The target is the major tail protein of an unclassified Ackermannviridae phage, and the sequence used may represent a single domain of it. Its binding site was a surface of β-strands and adjoining loops, bearing both hydrophobic and charged side chains.

Target sequence: MTTITQLRNIETSATIVINAEDSKLAQFRNATLEGFTGGQTSFRNMLNGKTASVKGWVLEEIEEVKVLKVAEFNAVAILEDINVDVIKEAKTETYGTVVGQYGRTQINPLQNGKFSIMFFPKKDVDAQAVCDLVGRGDVKAQYTKMGKVTRTELNELLANLA

The starting design was a helical minibinder of 80 residues: SSSEEAREYIELMAEFAEDIVSSDGEDRPFEILNFRNYFDEKAEEIEDEELRQAFRQMVDEVMTALKNGEDYETILEIMQ

Predicted structure:
């Protein structure tokens, strides 16, 4: 819903964010420090819609959701929202875990909103039979890859593995 | 015996490493994590202290090679 105003250079793909709360002069000086190659008058004309581009720079408004999505991935919050036990390794890997009748399911949140699922069967459980039951899976030496699933698919999978 | 257990775990480690080398990039960090957790646990089952430490060092070397994206043949050389 909220948009971000920026300059993008169509030749280099560089971007400069414009802070609308700054004065026009501060916006220009900041843009110049960040690599804008035009003058103050052409900068102002671009911002007020009189000029479409200046030396390869164009004005864009982009959706804040896209920017926030890249900047705000939070594996712990995602896993807490689906109400699974959270295992947080130091530094890089956070995943969920659920223990069911056939074994332990590891739930790896991905940045695209899906989950990568790894299943660890209990002793004497036939991993292939579990794959047949849930309709997915590739049995590996120590665990079973159950693929990348949406939240809806995850809920169904966990119910079948419970 | 400790010697027989270590050999079994080394063979399993080679199998696990082959799966990781062939995996896609999104899953690989989680697979390497699972590798470490599994073999750190198995190291505790080796009663001979000297063999246990040698096994832990081998796991660390294989982990480093996996993180560096080394090919399977290079990783096998670590395990003899």
């Amino acid at each position: 819903m909220t948009t971000i105003t920026q300059l993008r250079n169509i030749e280099t793909s560089a971007t400069i964010v414009i802070n609308a709360e700054d004065s026009k002069l501060a916006q220009f000086r900041n843009a110049t420090l960040e690599g804008f190659t035009g003058g103050q008058t052409s900068f102002r004309n671009m911002l007020n819609g009189k000029t479409a581009s200046v030396k390869g720079w164009v004005l864009e408004e982009i959706e804040e959701v896209k920017v926030l999505k890249v900047a705000e991935f939070n594996a712990v919050a995602i896993l807490e929202d689906i109400n699974v036990d959270v295992i947080k390794e130091a530094k890089t890997e956070t995943y969920g875990t659920v223990v069911g009748q056939y074994g332990r399911t590891q739930i790896n949140p991905l940045q695209n909103g899906k989950f990568s699922i790894m299943f660890f069967p209990k002793k004497d459980v036939d991993a292939q039979a579990v794959c047949d039951l849930v309709g997915r899976g590739d049995v590996k030496a120590q665990y079973t890859k159950m693929g990348k699933v949406t939240r809806t698919e995850l809920n169904e999978l966990l119910a079948n593995l419970a | 015996s400790s010697s027989e257990e270590a050999r079994e775990y080394i063979e399993l480690m080679a199998e696990f490493a082959e799966d990781i080398v062939s995996s896609d990039g999104e899953d690989r960090p989680f697979e390497i994590l699972n590798f470490r957790n599994y073999f750190d646990e198995k190291a505790e089952e080796i009663e001979d202290e000297e063999l246990r430490q040698a096994f832990r060092q081998m796991v660390d070397e294989v982990m480093t090679a996996l993180k560096n994206g080394e090919d399977y043949e290079t990783i096998l050389e670590i395990m003899q």

All structures and outcomes described here were computed, so every statement about binding is a prediction and not a measurement. Mutations always refer to the binder, and every residue numbered above 80 belongs to the target.

Helix 2 of the binder supplied most of the initial interface. Its F30 lay against target E93, N108 and M118, and L33 against E89 and Y95, while D27, E31 and N34 hydrogen-bonded to target S116, Y143 and Q106, respectively. Binder D24 and E26 formed salt bridges with K148, and E31 with K145. From helix 1, F16 and D19 reached the target loop spanning K140 to Q142. Each trial was built on and compared with the current lead, initially the starting design.

In trial 1, G25R+L33H improved predicted binding. Neither glycine nor arginine at position 25 of helix 2 made a consistent contact with the target. Further along the helix, H33 kept the leucine's contacts with target E89 and Y95 and added E93, while the binder repositioned and P29 lost contact with E93. A polar ring plausibly suited this acidic patch better than an aliphatic side chain, although the two mutations were not tested separately. Both were carried forward.

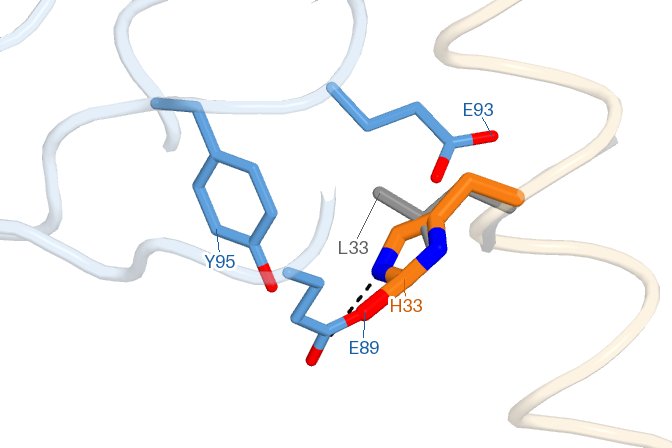
L33H beside target E89, E93 and Y95, with the old side chain in gray, the new one in orange and target residues in blue. The close-ups each come from a single predicted structure, whose polar contacts are dashed; the text follows the consensus of the predictions, so the two can differ.

Trial 2, E31V+N37Y, ranked far lower. In the current lead, E31 of helix 2 lay against target M118 and Y143, hydrogen-bonded to Y143 and paired with K145, whereas N37 made no persistent contact. The variant could not be placed reliably on the target, so its contacts were unknown. Valine is short, β-branched and poorly suited to helices, which may have mattered at so engaged a position, but a contribution from N37Y could not be excluded. The pair was discarded.

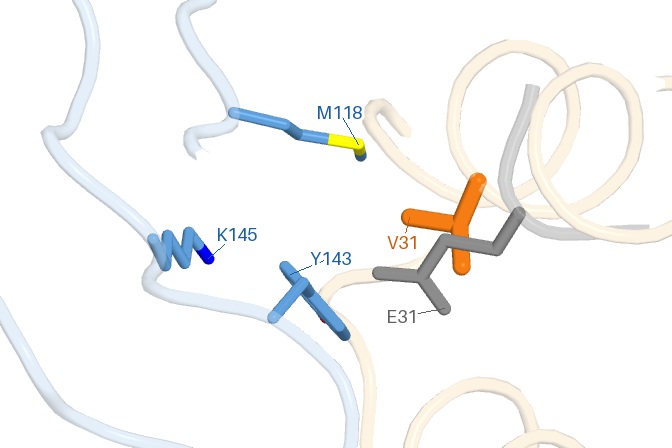
E31V with target M118, Y143 and K145.

With D24R+E31L in trial 3, computed binding went down sharply, again without a dependable binding mode. D24, in the loop before helix 2, had formed a salt bridge with target K148, and arginine would put a like charge next to that lysine. Leucine at 31 could not reproduce the polar contacts with Y143 and K145, and its branched end may have fitted poorly beside M118. Either mutation could have been responsible, and neither was kept.

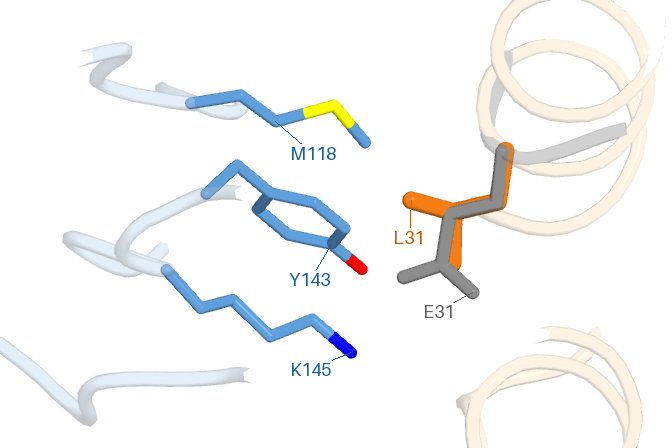
E31L with target M118, Y143 and K145, the variant being superimposed on the earlier design's pose.

Trial 4 introduced F30M+Y38A, both in helix 2, and predicted binding was reduced. F30 had rested against target T92, E93 and N108, while Y38 only grazed Q142. The variant's placement was too uncertain to assign contacts. Loss of the flat ring at the more heavily engaged position 30 was a plausible cause, though two aromatic side chains were removed at once. The current lead was retained.

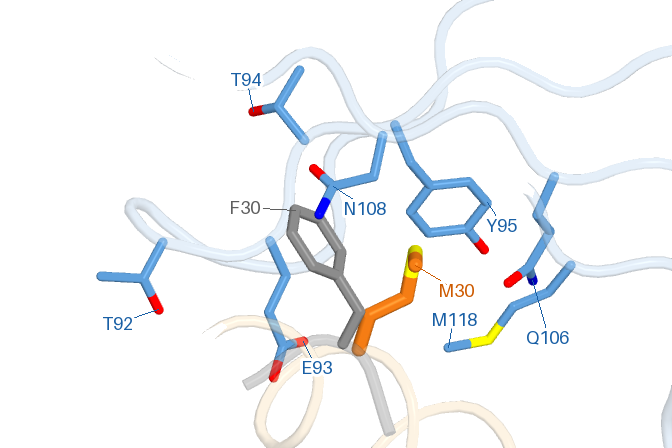
F30M among target T92, E93, T94, Y95, Q106, N108 and M118.

D27E+F30H, in trial 5, left predicted binding essentially unchanged. The longer acid at 27 preserved the hydrogen bond to target S116 and the salt bridge with K145, and also touched K148. H30 lay against E93, Y95 and N108 and hydrogen-bonded to the T94 backbone. The binder settled somewhat differently, with its S23 gaining a hydrogen bond to K145. Keeping an acid at 27 and a ring at 30 seemed sufficient to preserve the interface, but the pair offered no advantage and was not adopted.

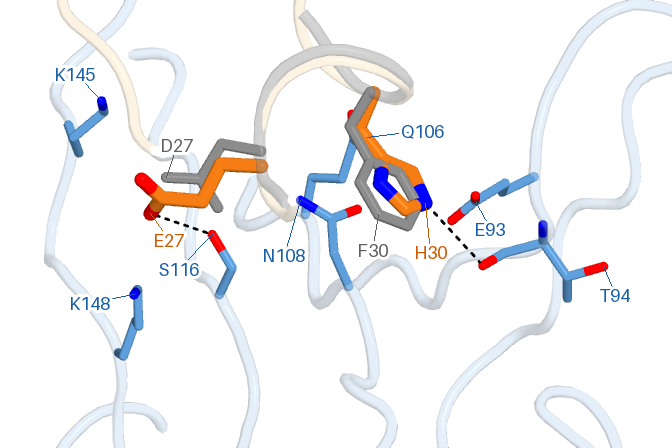
F30H and D27E with target E93, T94, Q106, N108, S116, K145 and K148.

Trial 6, E26K+D27N, was predicted to bind much more weakly. These acids at the start of helix 2 had formed salt bridges with target K148 and K145, respectively, and D27 had also hydrogen-bonded to S116. No trustworthy complex was obtained for the variant. Reversing one charge and neutralizing the other probably spoiled the match to the target's lysines, and both mutations were dropped.

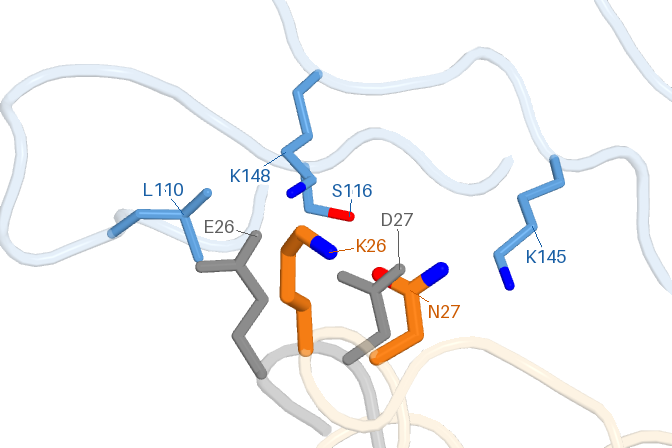
E26K and D27N near target L110, S116, K145 and K148, with the variant overlaid on the earlier design's pose.

In trial 7, P29G+N37Y ranked higher. P29 had only brushed target E93, whereas the backbone of G29 hydrogen-bonded to Y95. Replacing proline removes a ring and frees a backbone amide, which may have let helix 2 approach the strand more closely. Y37 reached target R104, lying against it and forming a hydrogen bond where asparagine had made no lasting contact. As the binder moved, its D19 gained a salt bridge with K145, and both D27 and the E26 backbone hydrogen-bonded to N108. The gain could not be divided between the mutations, but tyrosine at 37 was evidently acceptable here, pointing tentatively to E31V as the liability in trial 2. This variant became the current lead.

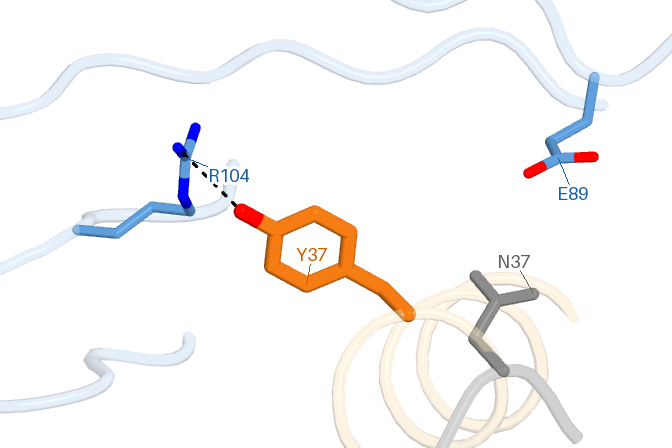
N37Y with target E89 and R104.

F30L alone, in trial 8, was predicted to diminish binding. F30 now contacted target Y95, Q106, I107, N108, S116 and M118, and its backbone hydrogen-bonded to Y95. Leucine lost I107, S116 and that hydrogen bond. The binder also changed position, parting F16 from M118 and D19 from Y143 and K145, and new contacts made by D19, D27 and E31 apparently did not compensate. Hydrophobicity alone seemed insufficient on this broad strand surface, and phenylalanine was kept.

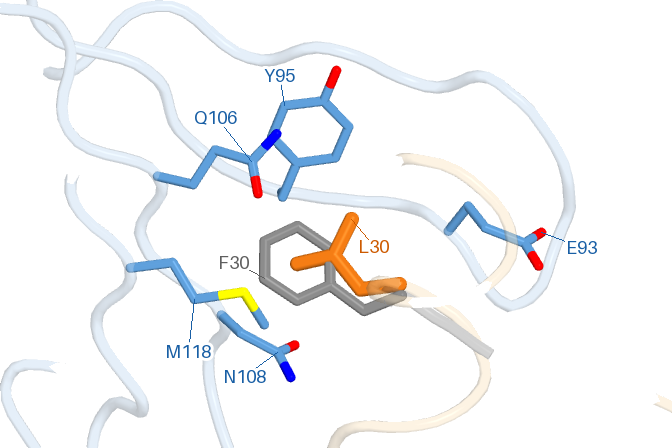
F30L with target E93, Y95, Q106, N108 and M118, the old binder being aligned to the new pose.

Computed binding went up with N34G in trial 9. N34, in helix 2, had hydrogen-bonded to target Q106 and pressed against Q106, M118 and F120, all of which glycine touched only lightly. Its neighbors gained contacts, however, with binder F30 reaching I117 and Y37 reaching F120. D19 lost its salt bridge with K145 but came to rest against K140. Removing the side chain probably let the flanking rings seat more fully, outweighing the lost hydrogen bond and glycine's usual cost in a helix. N34G was carried forward.

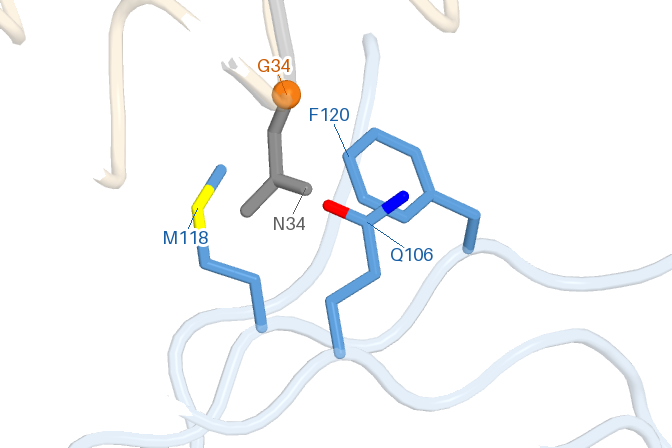
N34G facing target Q106, M118 and F120, with the old binder aligned to the new pose.

Trial 10, L12K+Y38A, greatly reduced predicted binding. L12 in helix 1 had lain against target Q142 and hydrogen-bonded to it through the backbone. Lysine touched A141 and Q142 but lacked that bond. Y38 had covered F120 and Q142, and alanine retained only F120. Binder F16 also lost Q142 and D19 lost K140, although F39 gained Q142 and D19 regained K145. The pair appeared to disrupt the enclosure of Q142, with neither mutation's share isolated, and was rejected.

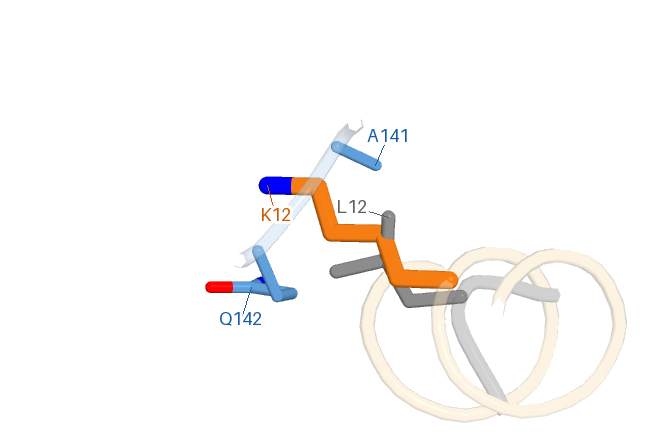
L12K beside target A141 and Q142.

G29A+K67E, in trial 11, ranked much lower. A29 made only glancing contact with target E93 and Y95, and the backbone hydrogen bond to Y95 disappeared. Binder F35 gained contacts with M118, F120 and Y143, but the L12 hydrogen bond to Q142, the F16 contact with M118 and the D24 salt bridge with K148 were lost. Position 67, in helix 3, did not engage the target in either form. Even a methyl group at 29 may therefore have hindered close approach, although an indirect effect of K67E remained possible. Neither was retained.

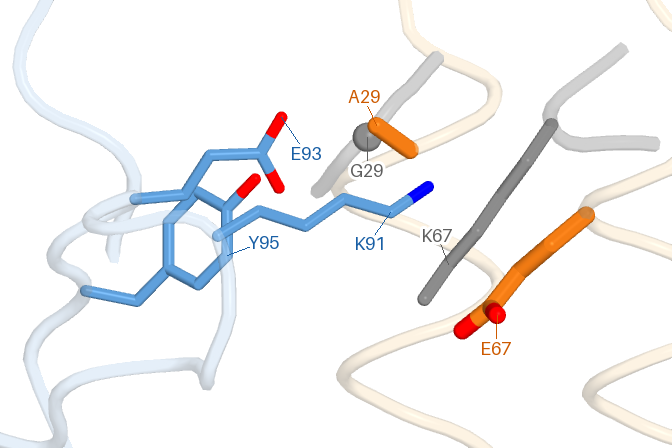
G29A and K67E, shown with target K91, E93 and Y95.

Trial 12 combined Y37D+N68E and was predicted to diminish binding markedly. Y37 had hydrogen-bonded to target R104 and lain across both R104 and F120. Aspartate formed a salt bridge with R104 and a hydrogen bond to Q106, but gave up the ring's packing, and binder D19 lost contact with K140. Position 68 in helix 3 had no stable target contact before or after. Aromatic coverage thus seemed worth more than a charge pair at 37, with the caveat that N68E also added negative charge. The current lead stood.

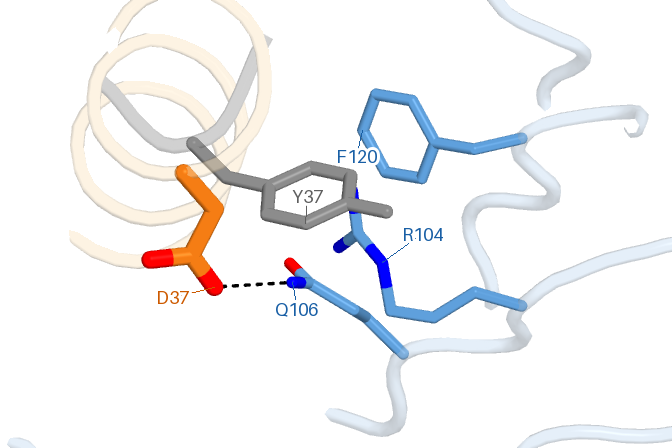
Y37D with target R104, Q106 and F120.

With E26L in trial 13, computed binding went down steeply. E26 had lain against target L110 while forming a salt bridge with K148, and leucine maintained neither contact. Despite the nearby hydrophobic residue, this position appeared to need the reach and negative charge of glutamate, consistent with trial 6. The mutation was discarded.

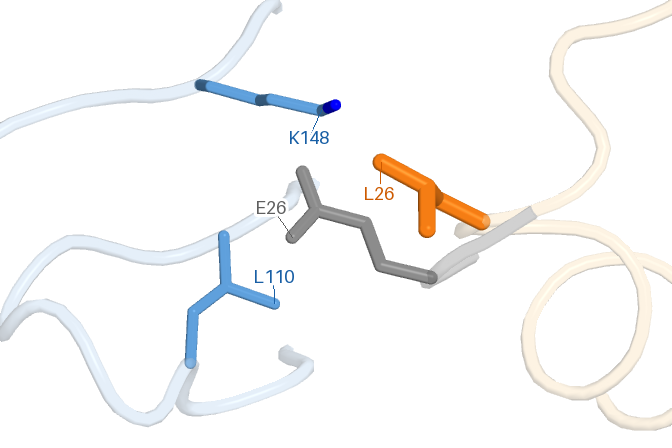
E26L near target L110 and K148.

In trial 14, E31M was predicted to boost binding. Methionine kept the contact with target M118 and gave up the salt bridge with K145, while binder E15 gained a hydrogen bond to Q142. That salt bridge was therefore dispensable in this setting. A flexible, unbranched nonpolar chain may have suited M118 better than a carboxylate did. Branching might explain the contrast with valine and leucine, but those were tested with other mutations and in an earlier pose. E31M joined the current lead.

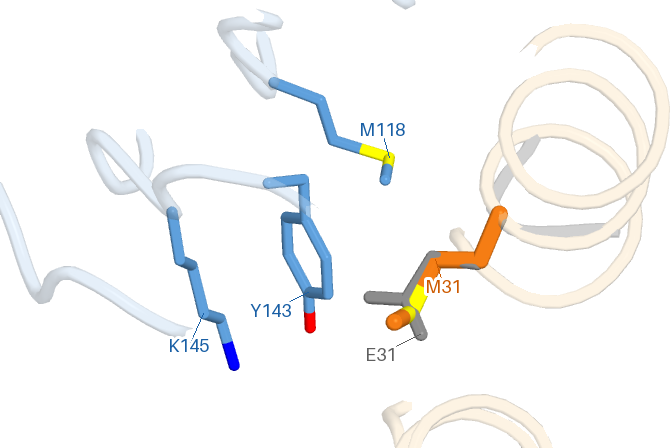
E31M with target M118, Y143 and K145.

R28F, in trial 15, ranked about level with the current lead. Although position 28 lay in helix 2 between interface residues, neither arginine nor phenylalanine engaged the target consistently. The added ring apparently found no partner, and arginine was kept.

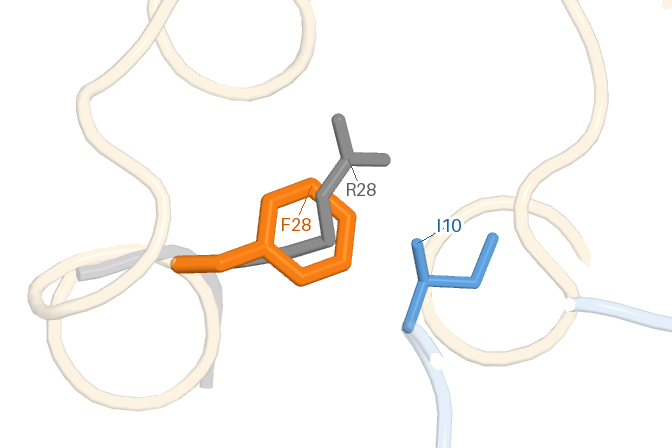
R28F and target I10, with the old binder superimposed on the new pose.

Trial 16, F16V+D24S, was predicted to bind far more weakly. F16 in helix 1 had spanned target M118, Q142 and Y143, whereas valine scarcely reached Y143. S24 lost the salt bridge with K148 and only skimmed target D22. The hydrogen bonds from binder L12 and E15 to Q142 and the salt bridge from E26 to K148 also vanished, despite some new contacts elsewhere. Two separate anchors had probably been weakened together, so their contributions could not be resolved. The pair was not adopted.

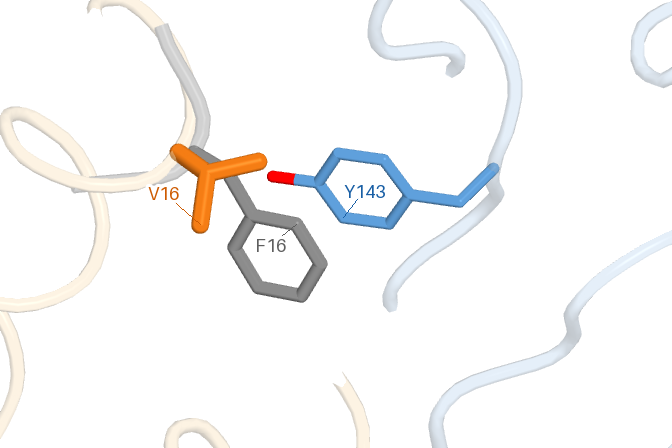
F16V beside target Y143, with the old binder superimposed on the new pose.

Predicted binding was effectively unchanged by Q57N in trial 17. This helix 3 position made no sustained target contact with either amide, so shortening the side chain had little to disturb. Q57 was retained.

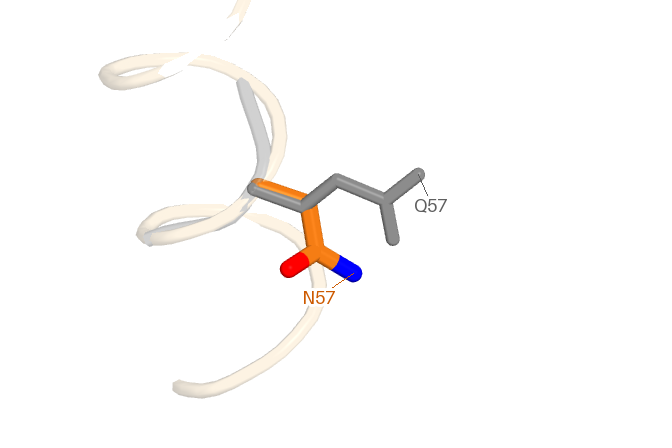
Q57N, with no target residue close enough to be drawn.

In trial 18, D27Q+F30R ranked far lower and gave no reliable placement. D27 had hydrogen-bonded to target N108 and S116 and paired with K148. F30 had contacted Y95, Q106 to N108 and S116 to M118. Neutralizing the acid and putting a flexible cation in place of the central ring probably undermined both charge pairing and packing. Neither mutation was kept.

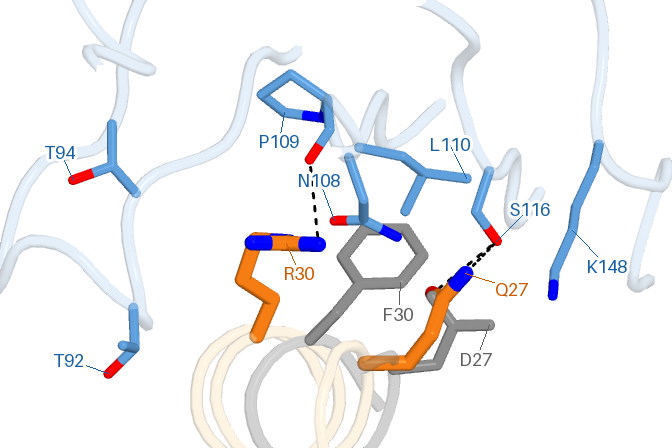
F30R and D27Q with target T92, T94, N108, P109, L110, S116 and K148.

The best design overall was the one from trial 14, carrying G25R+P29G+E31M+L33H+N34G+N37Y. It ranked far higher than the starting design, and its interface was predicted with confidence.

Final sequence: SSSEEAREYIELMAEFAEDIVSSDREDRGFMIHGFRYYFDEKAEEIEDEELRQAFRQMVDEVMTALKNGEDYETILEIMQ

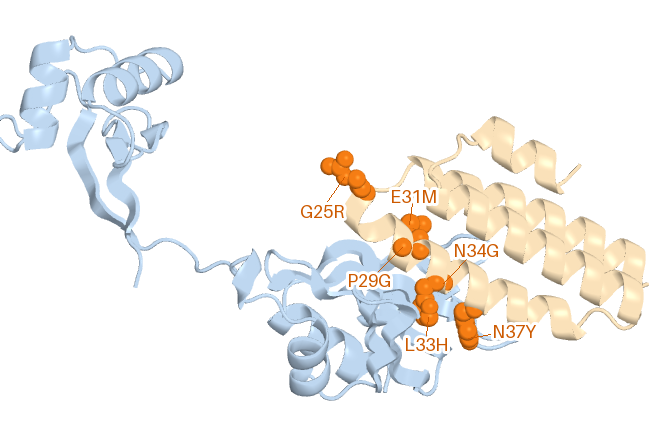
The final complex, with the target in pale blue, the binder in pale orange and side chains that differ from the start as orange spheres.

Overall, the predictions favored a binder whose second helix lay close against the target's strands. The center called for a ring at binder position 30, with phenylalanine spanning target Y95, N108 and M118, and for glycine at 29 and 34, where room seemed more useful than a side chain. Methionine at 31 suited M118, histidine at 33 met I87, E89 and Y95, and tyrosine at 37 covered R104 and F120. Acids at binder positions 24, 26 and 27 complemented target K148. Around the target's K140 to Y143 loop, the favored arrangement retained binder L12, E15, F16, D19 and Y38. The predictions disfavored removing or reversing the acids facing K148, replacing interface aromatics with smaller aliphatic or charged residues, adding a side chain at 29 and placing branched residues at 31, although much of this evidence came from paired mutations. The substitutions tried at 28 and 57, which did not engage the target, made little predicted difference.